Mutating a nanobody against a Chitinophagaceae protein

The target is a carboxypeptidase-like regulatory domain-containing protein from Chitinophagaceae.

Target sequence: MQNKQLLFVLLILFFSSRGIAQADSRTLTGIVTTEHGTPIEGVSVQIKGKRYFSGSQADGIYYIPVKESDSVLVFRYAGYNTQEVKITGEREYNISLRKKTPQFASSFR

Starting nanobody, numbered sequentially along its chain: DVQLQASGGGSVQAGGSLRLSCVASQNISKFPVMGWYRQVPGSQRERVALIAGSLTRYAGSVEGRFTISRDNAKNSIYLQMNNLKPEDSAVYYCRANNGGSYWGQGTQVTVSS

Predicted complex (target, then binder):
């Protein structure tokens, strides 16, 4: 409840909440699949630079809480290329992972 | 880029049915995840149904009444909407994902009591 925010947004105000005056803590979701659409269980979903992470479920769906200051999600699964995705204001990010080529798989995890 | 064209909306009385279609300008086999979303004025777009491979998922408010399906040969996905309720009234959008996210134009569904 911030006084100034209330003020200038009478209408839009209403929601404002949605990300205008600032993104509040919120939960992102999506599905992680192979390039052929098969859901992948056990994919690590992590906010870049932080220790907390979540995982994709048996149906490939994941949920991860984020804060306004968080900007990148990192998806890791053994045998697949790590993928980074910029957080852009959407609440749902659906990701397809591509299998590693041996060379890049060994250079850094 | 892919263009998605949603159609099949309209007006119907509560209890009725509609079938939405979404036709893509490219082979939809390139989009592992597709879905239907809806939006009422003043609210965020919300997921209604998702299809990924053989997996389908539905919002709790529509489960048992709506069915998403996918036909790669026709480059289309569909949403069969049965037992429609006034709260299902919204603009419905289809979406395709392949690393990027692509949205169709909406089709209006209006359910009157």
């Amino acid at each position: 409840m911030q006084n100034k925010q209330l003020l200038f947004v009478l209408l839009i105000l209403f929601f404002s909440s949605r990300g205008i005056a600032q993104a509040d803590s919120r939960t992102l979701t999506g599905i992680v699949t192979t390039e052929h659409g098969t859901p992948i269980e056990g994919v690590s979903v992590q906010i870049k630079g932080k220790r907390y992470f979540s995982g994709s479920q048996a149906d490939g769906i994941y949920y991860i809480p984020v804060k306004e200051s968080d900007s990148v999600l990192v998806f890791r699964y053994a045998g697949y290329n790590t993928q980074e995705v910029k957080i852009t204001g959407e609440r749902e990010y659906n990701i397809s992972l591509r299998k590693k080529t041996p060379q890049f798989a060994s250079s850094f995890r | 880029d892919v263009q998605l064209q949603a159609s099949g909306g309209g007006s119907v009385q509560a209890g009725g049915s509609l079938r939405l279609s979404c036709v893509a300008s490219q082979n939809i086999s390139k989009f592992p995840v597709m879905g239907w979303y809806r939006q009422v004025p003043g609210s965020q777009r919300e997921r209604v149904a998702l299809i990924a491979g053989s997996l389908t998922r539905y919002a709790g408010s529509v489960e048992g009444r709506f069915t998403i399906s996918r036909d790669n040969a026709k480059n289309s996905i569909y949403l069969q909407m049965n037992n429609l309720k006034p709260e299902d009234s919204a603009v419905y959008y289809c979406r395709a994902n392949n690393g990027g996210s692509y949205w169709g134009q909406g089709t209006q569904v209006t359910v009157s009591s």

Every structure and binding outcome here is computed; nothing was measured.

1. Problem: Is it correct to say that R57T+N97I outperforms the starting design, our first template, in binding the target?

Solution: Incorrect; it is predicted to underperform. In the template, binder Arg57 (CDR2) forms a salt bridge with target Asp59, and binder Asn97 (CDR3) hydrogen-bonds to target Asn94. Neither replacement can reproduce those interactions, but the variant cannot be placed reliably, so the cause is uncertain.

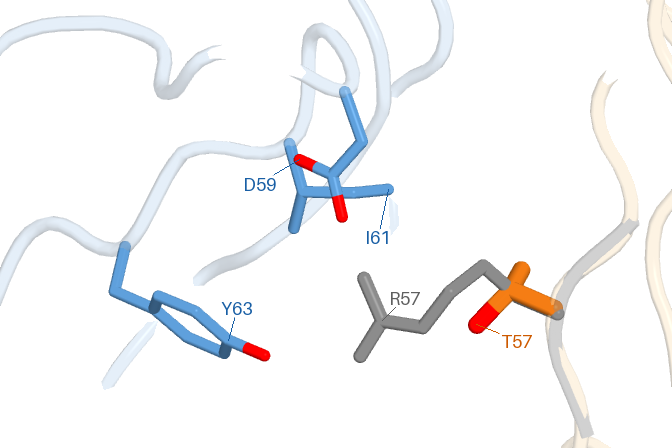
R57T overlaid on the earlier pose, with the old side chain gray, the new one orange and target Asp59, Ile61 and Tyr63 blue. Only one of the repeated predictions is pictured each time, with dashes for its possible hydrogen bonds; the discussion ignores those that don't recur across predictions.

2. Problem: How does V33I affect the binder's recognition of the target?

Solution: Predicted recognition improves. Binder Val33 (CDR1) rests against target Ile31 and Asn94; isoleucine also reaches Thr33 and Ile95. Its extra carbon probably fills this partly hydrophobic patch better, although binder Gly53 loses a backbone hydrogen bond to target Gly37. Ile33 joins the template.

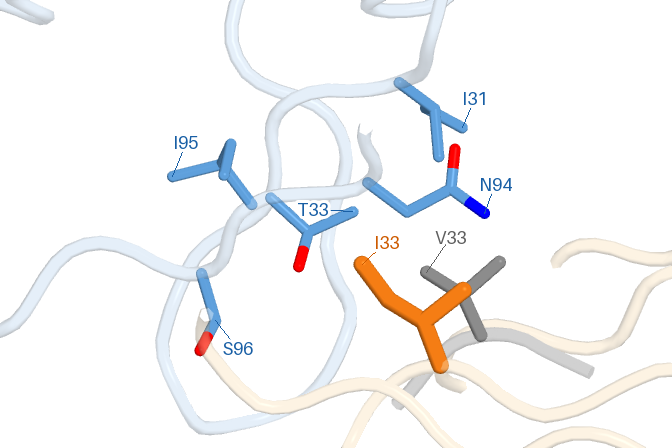
V33I beside target Ile31, Thr33, Asn94 and Ile95.

3. Problem: After L55A+R95G, does the binder attach better than before?

Solution: No, it is predicted to attach less well. Binder Leu55 (CDR2) only grazes the target, whereas Arg95 (CDR3) pairs with target Glu90 and Glu92. Both side chains are cut back, and without a dependable pose neither can be blamed alone.

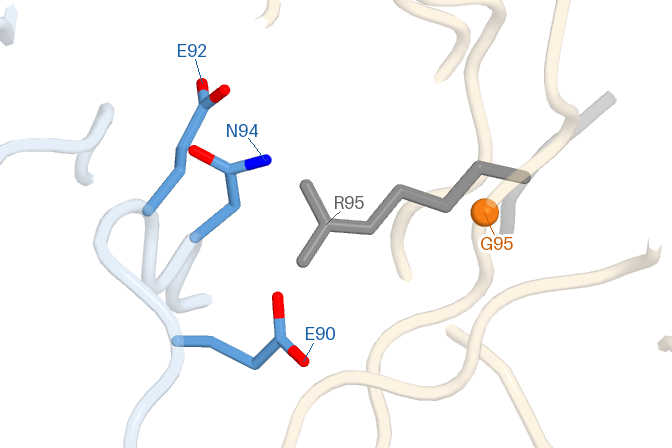
R95G near target Glu90, Glu92 and Asn94.

4. Problem: I'm worried P32D might wreck binding. Should I be?

Solution: Yes, binding is predicted to worsen. Binder Pro32 (CDR1) lies against target Glu35 and Ser96. Aspartate keeps both contacts, hydrogen-bonds to Ser96 and forms a salt bridge with target Arg98. These gains do not explain the decline; perhaps the loop needs proline's rigidity.

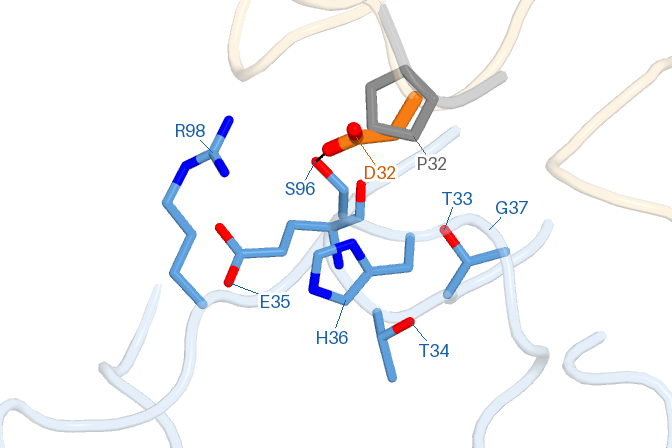
P32D among target Glu35, Ser96 and Arg98.

5. Problem: Should L50W+R95S be considered a gain-of-binding variant?

Solution: No, it loses much predicted binding. Binder Leu50 (CDR2) makes a hydrophobic contact with target Ile31. Tryptophan may crowd that spot, while serine removes binder Arg95's charge, but no trustworthy pose emerges to check either idea.

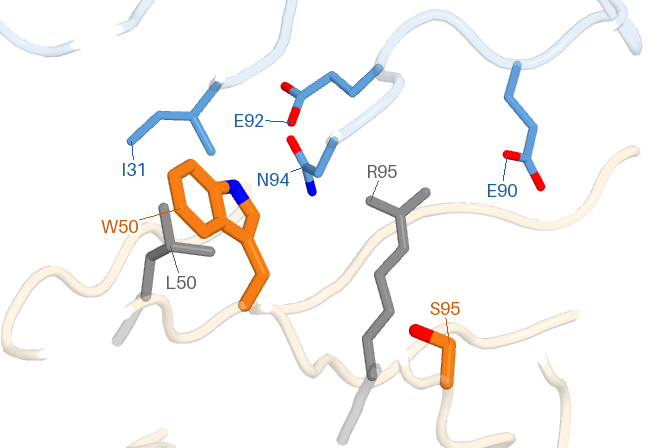
L50W+R95S near target Ile31, Glu90 and Glu92.

6. Problem: Is it correct to say that L50I+R95F outperforms the template?

Solution: Incorrect; it is predicted to underperform badly, with its placement unresolved. Isoleucine reshapes the side chain facing target Ile31, and phenylalanine puts a nonpolar ring where arginine met the target's glutamates. Either could contribute.

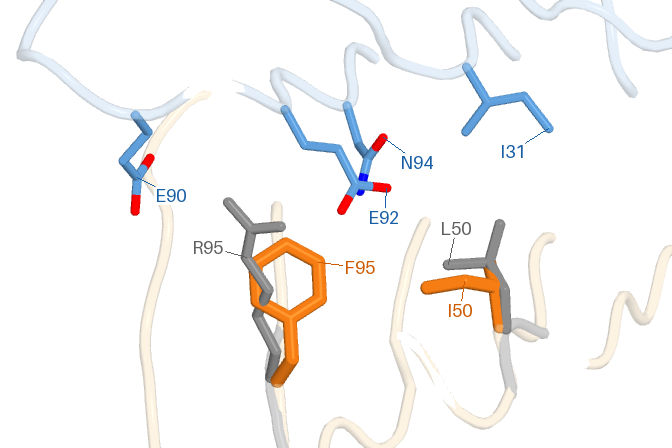
L50I+R95F overlaid on the earlier pose, near target Ile31, Glu90 and Glu92.

7. Problem: What does I33V+G99R do to recognition?

Solution: Predicted recognition suffers. Binder Val33 gives up target Thr33 and Ile95, reversing step 2, which probably accounts for some of the decline. Binder Arg99 (CDR3), like the glycine it replaces, only brushes the target.

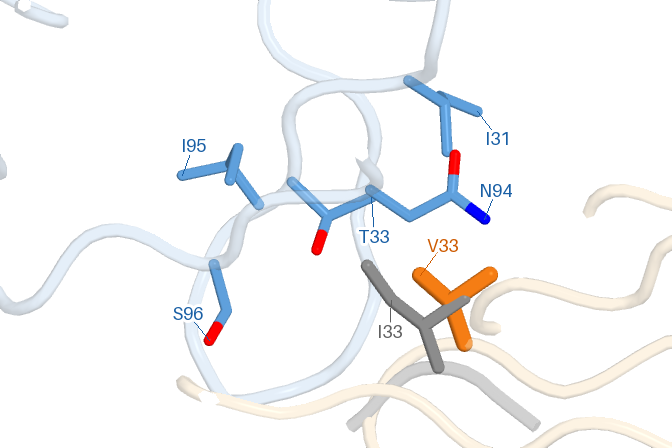
I33V beside target Ile31, Thr33, Asn94 and Ile95.

8. Problem: Does the binder attach better after A52K+R57Y?

Solution: No, weaker attachment is predicted. Binder Ala52 (CDR2) sits against target Gly37, where a long lysine may not fit, and tyrosine cannot form a salt bridge with target Asp59. The pose is too uncertain to separate these effects.

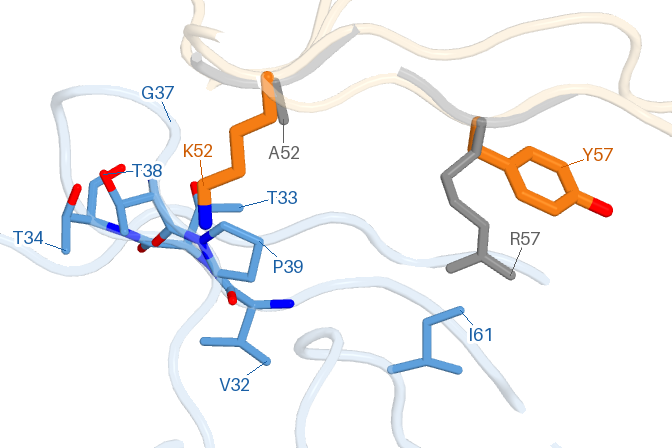
A52K+R57Y overlaid on the earlier pose, near target Thr33, Gly37 and Ile61.

9. Problem: Should I worry that L50T+R57Y will damage binding?

Solution: Yes, binding is expected to worsen. Threonine offers target Ile31 less hydrophobic surface than leucine, and the charge facing target Asp59 again disappears. With no reliable pose, both explanations remain tentative.

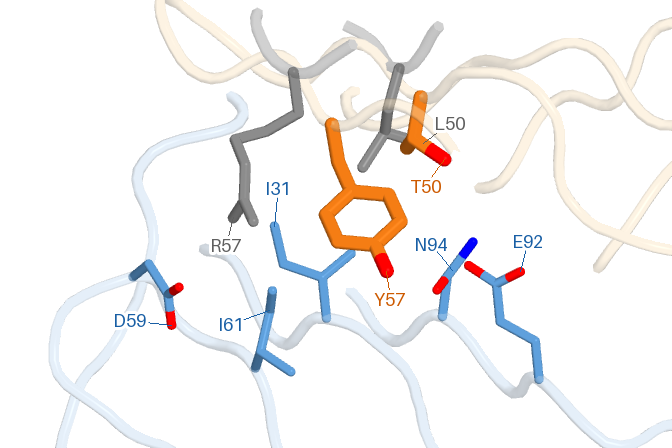
L50T+R57Y near target Ile31, Asp59 and Ile61.

10. Problem: Is G53S+G99Y a gain-of-binding variant?

Solution: Yes, the predicted gain is large. Both binder glycines only skim the target. Now Ser53 (CDR2) nestles against target Gly37, Tyr99 lies against target Arg98, and binder Asn98 gains a backbone-to-backbone hydrogen bond with target Ser96. Aromatic rings suit arginine's flat, charged end, and replacing glycines may steady the loops, but the credit cannot be divided. Both mutations enter the template.

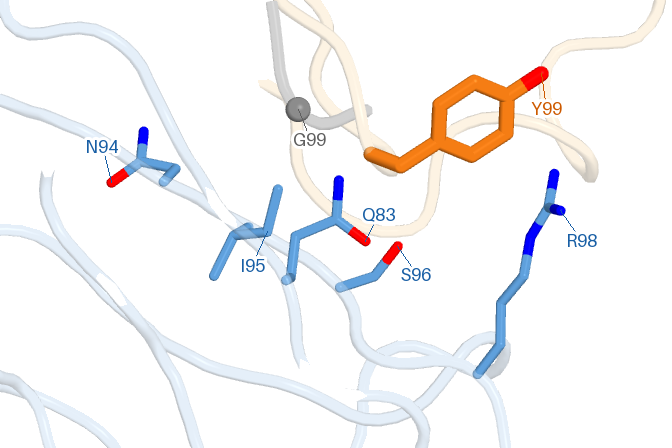
G99Y beside target Gln83, Ser96 and Arg98.

11. Problem: Is it correct to say that Y99W outperforms the template?

Solution: Incorrect; predicted performance is on par. Tryptophan keeps the contact with target Arg98 and its backbone hydrogen-bonds to target Gln83, while binder Asn98 loses a hydrogen bond to target Ser96. Either ring seems to serve, and Tyr99 stays.

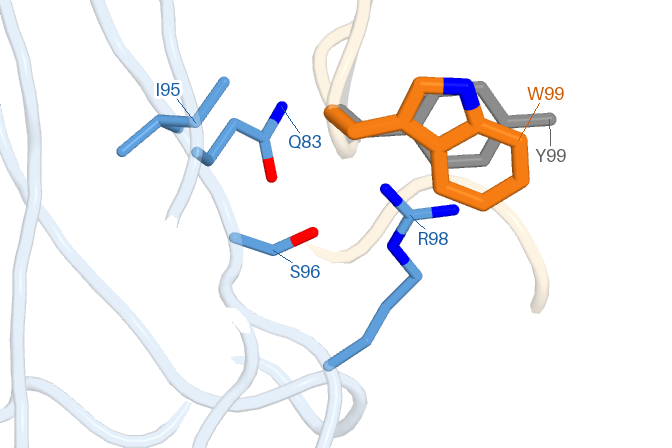
Y99W beside target Gln83, Ser96 and Arg98.

12. Problem: Can you help me understand how R95N+N97T affects recognition?

Solution: Recognition is predicted to improve. Binder Asn95 makes no steady contact, giving up arginine's bonds to target Glu90 and Glu92. Binder Thr97 still touches target Asn94, without the hydrogen bond. Meanwhile, in the binder's framework, Arg45 meets target Glu90 and Gln44 hydrogen-bonds to the backbone of target Gly89, which may compensate. Arg95 is thus replaceable in this setting, and both mutations are kept.

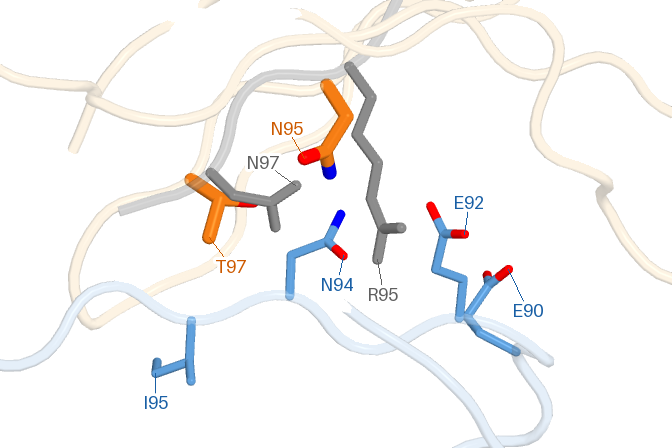
R95N+N97T near target Glu90, Glu92 and Asn94.

13. Problem: After A52V+R57I, does the binder attach better?

Solution: No, it is modelled as attaching less well. Binder Ile57 loses the salt bridge to target Asp59 and scarcely reaches target Ile61. Binder Val52, bulkier than alanine, meets target Ile31 while binder Leu50 loses that contact, suggesting competition for space.

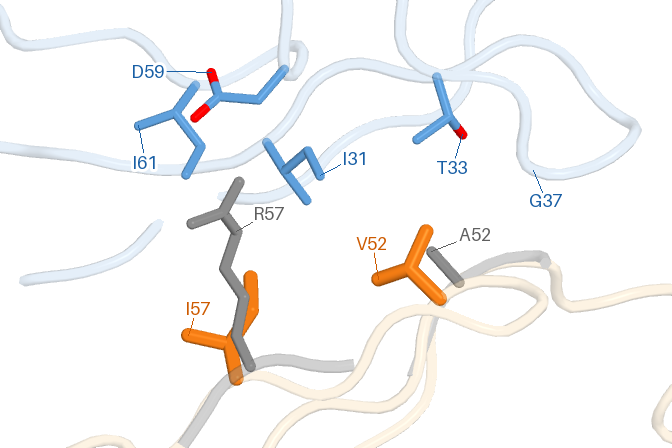
A52V+R57I near target Ile31, Asp59 and Ile61.

14. Problem: Might I33T+L50I wreck binding?

Solution: Yes, predicted binding falls sharply. At binder position 33, threonine retains only target Asn94, losing Ile31, Thr33 and Ile95; binder Ile50 still touches target Ile31. A smaller, polar residue probably suits this patch poorly, though it is not tested alone.

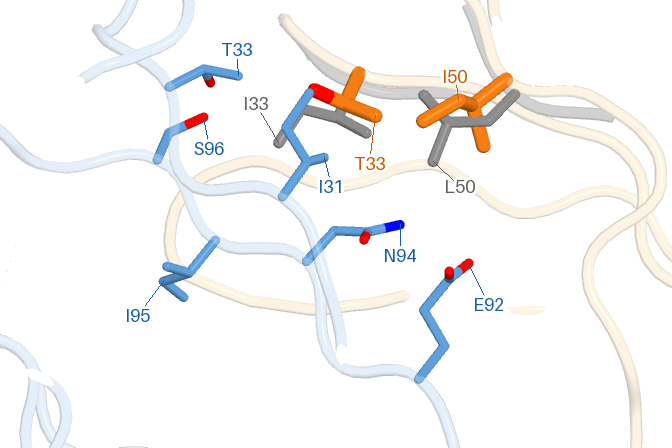
I33T+L50I beside target Ile31, Thr33, Asn94 and Ile95.

15. Problem: Should T56I+Y99S count as a gain-of-binding variant?

Solution: No, it loses predicted binding. Binder position 56 (CDR2) has no steady contact either way. Binder Ser99 keeps the backbone hydrogen bond that tyrosine makes to target Gln83 in this template, but loses target Arg98. The missing ring is the likelier cause.

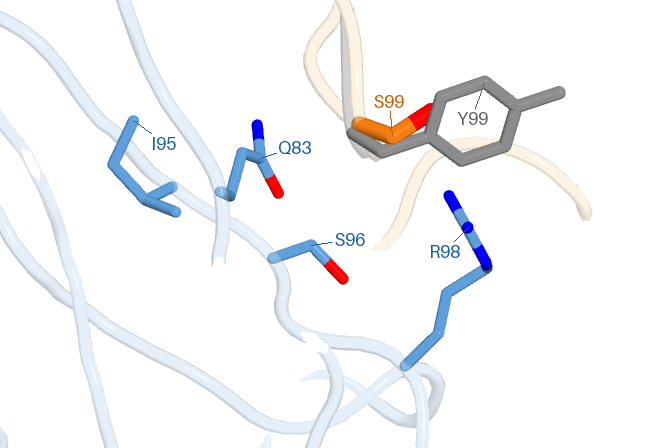
Y99S near target Gln83, Ser96 and Arg98.

16. Problem: Is it correct to say that L55H outperforms the template?

Solution: Incorrect; the two are predicted to be on par. Histidine settles against target Pro39, which leucine only grazes, while binder Arg57 trades its salt bridge with target Asp59 for a hydrogen bond to target Tyr63. The changes may offset each other, and Leu55 stays.

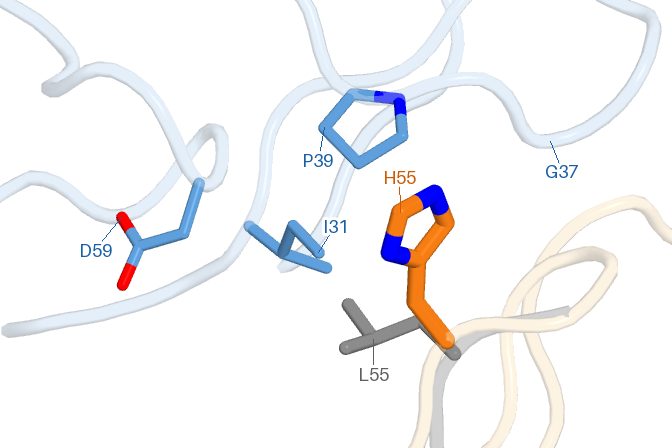
L55H near target Ile31, Pro39 and Asp59.

17. Problem: What is the effect of L50I+L55P on recognition?

Solution: Computed recognition suffers. Binder Ile50 loses target Ile31 and only skims Glu92 and Asn94, while binder Pro55 hardly reaches target Pro39. The lost hydrophobic contact may matter, and proline could also distort CDR2.

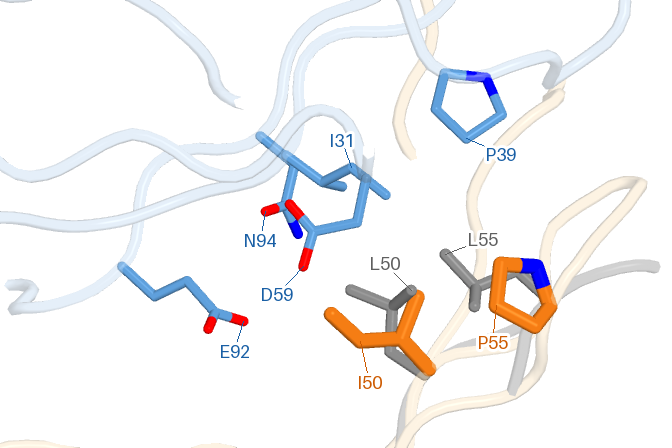
L50I+L55P near target Ile31, Pro39, Glu92 and Asn94.

18. Problem: Does P32R+N98L make the binder attach better?

Solution: No, predicted attachment is far weaker, and no credible pose emerges. In the template, binder Pro32 touches target Glu35 and Ser96, and binder Asn98 (CDR3) hydrogen-bonds to Ser96 through the backbone. Both mutations may unsettle the loops meeting there.

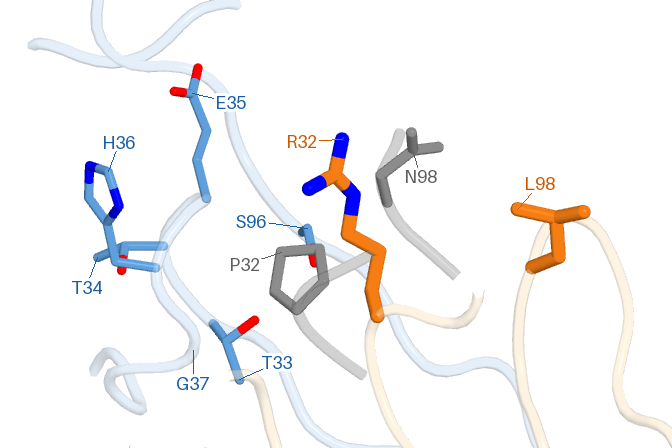
P32R+N98L near target Glu35, His36 and Ser96.

19. Problem: I'm concerned that L50V+L55F might harm binding. Should I be?

Solution: Yes, binding is predicted to worsen. The shorter binder Val50 only brushes target Ile31. Binder Phe55 reaches target Ile31 and Pro39, but binder Ile33 loses Ile31, and binder Arg57 switches from target Asp59 to Glu92. The new ring apparently cannot make up for the disrupted contacts.

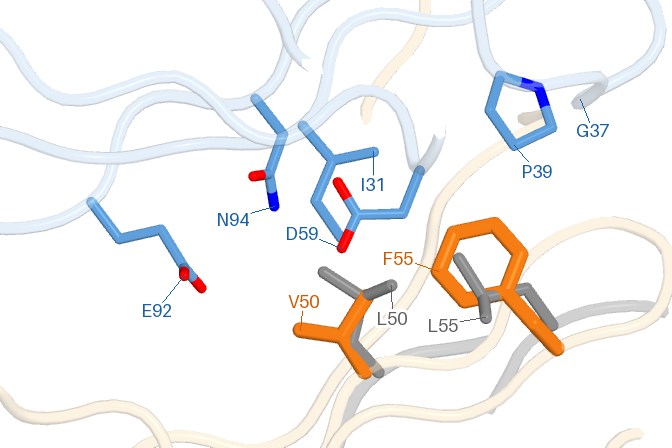
L50V+L55F near target Ile31, Pro39, Asp59 and Glu92.

The best design is the template from step 12, carrying V33I+G53S+R95N+N97T+G99Y. It is predicted to bind far better than the start, with a confidently modelled interface.

Final sequence: DVQLQASGGGSVQAGGSLRLSCVASQNISKFPIMGWYRQVPGSQRERVALIASSLTRYAGSVEGRFTISRDNAKNSIYLQMNNLKPEDSAVYYCNATNYGSYWGQGTQVTVSS

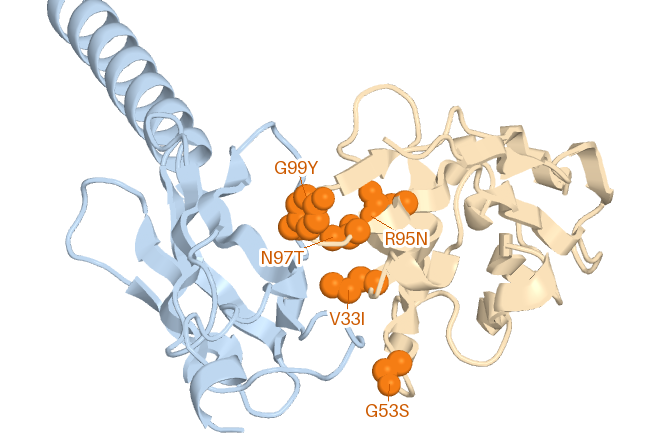
The final complex, with the target pale blue, the binder pale orange and side chains that differ from the start as orange spheres.

The predictions favor hydrophobic cover for target Ile31 and its neighbors, from isoleucine at binder position 33 and leucine at 50. They favor an aromatic ring at binder 99 against target Arg98, with binder Pro32 and Asn98 beside target Ser96. Small residues suit binder 53 and 97, facing target Gly37 and Asn94. The target's acidic residues are met by arginines: binder Arg45 with Glu90, Arg47 with Glu92 and Arg57 with Asp59, while binder Tyr37 hydrogen-bonds to target Glu92 and Asn94.

The predictions disfavor smaller or polar residues at binder 33, charges at 32 and serine at 99. Variants that enlarge binder Ala52 or replace Leu50 or Arg57 also fare worse, though each carries a second mutation. An added salt bridge alone is no assurance of better predicted binding.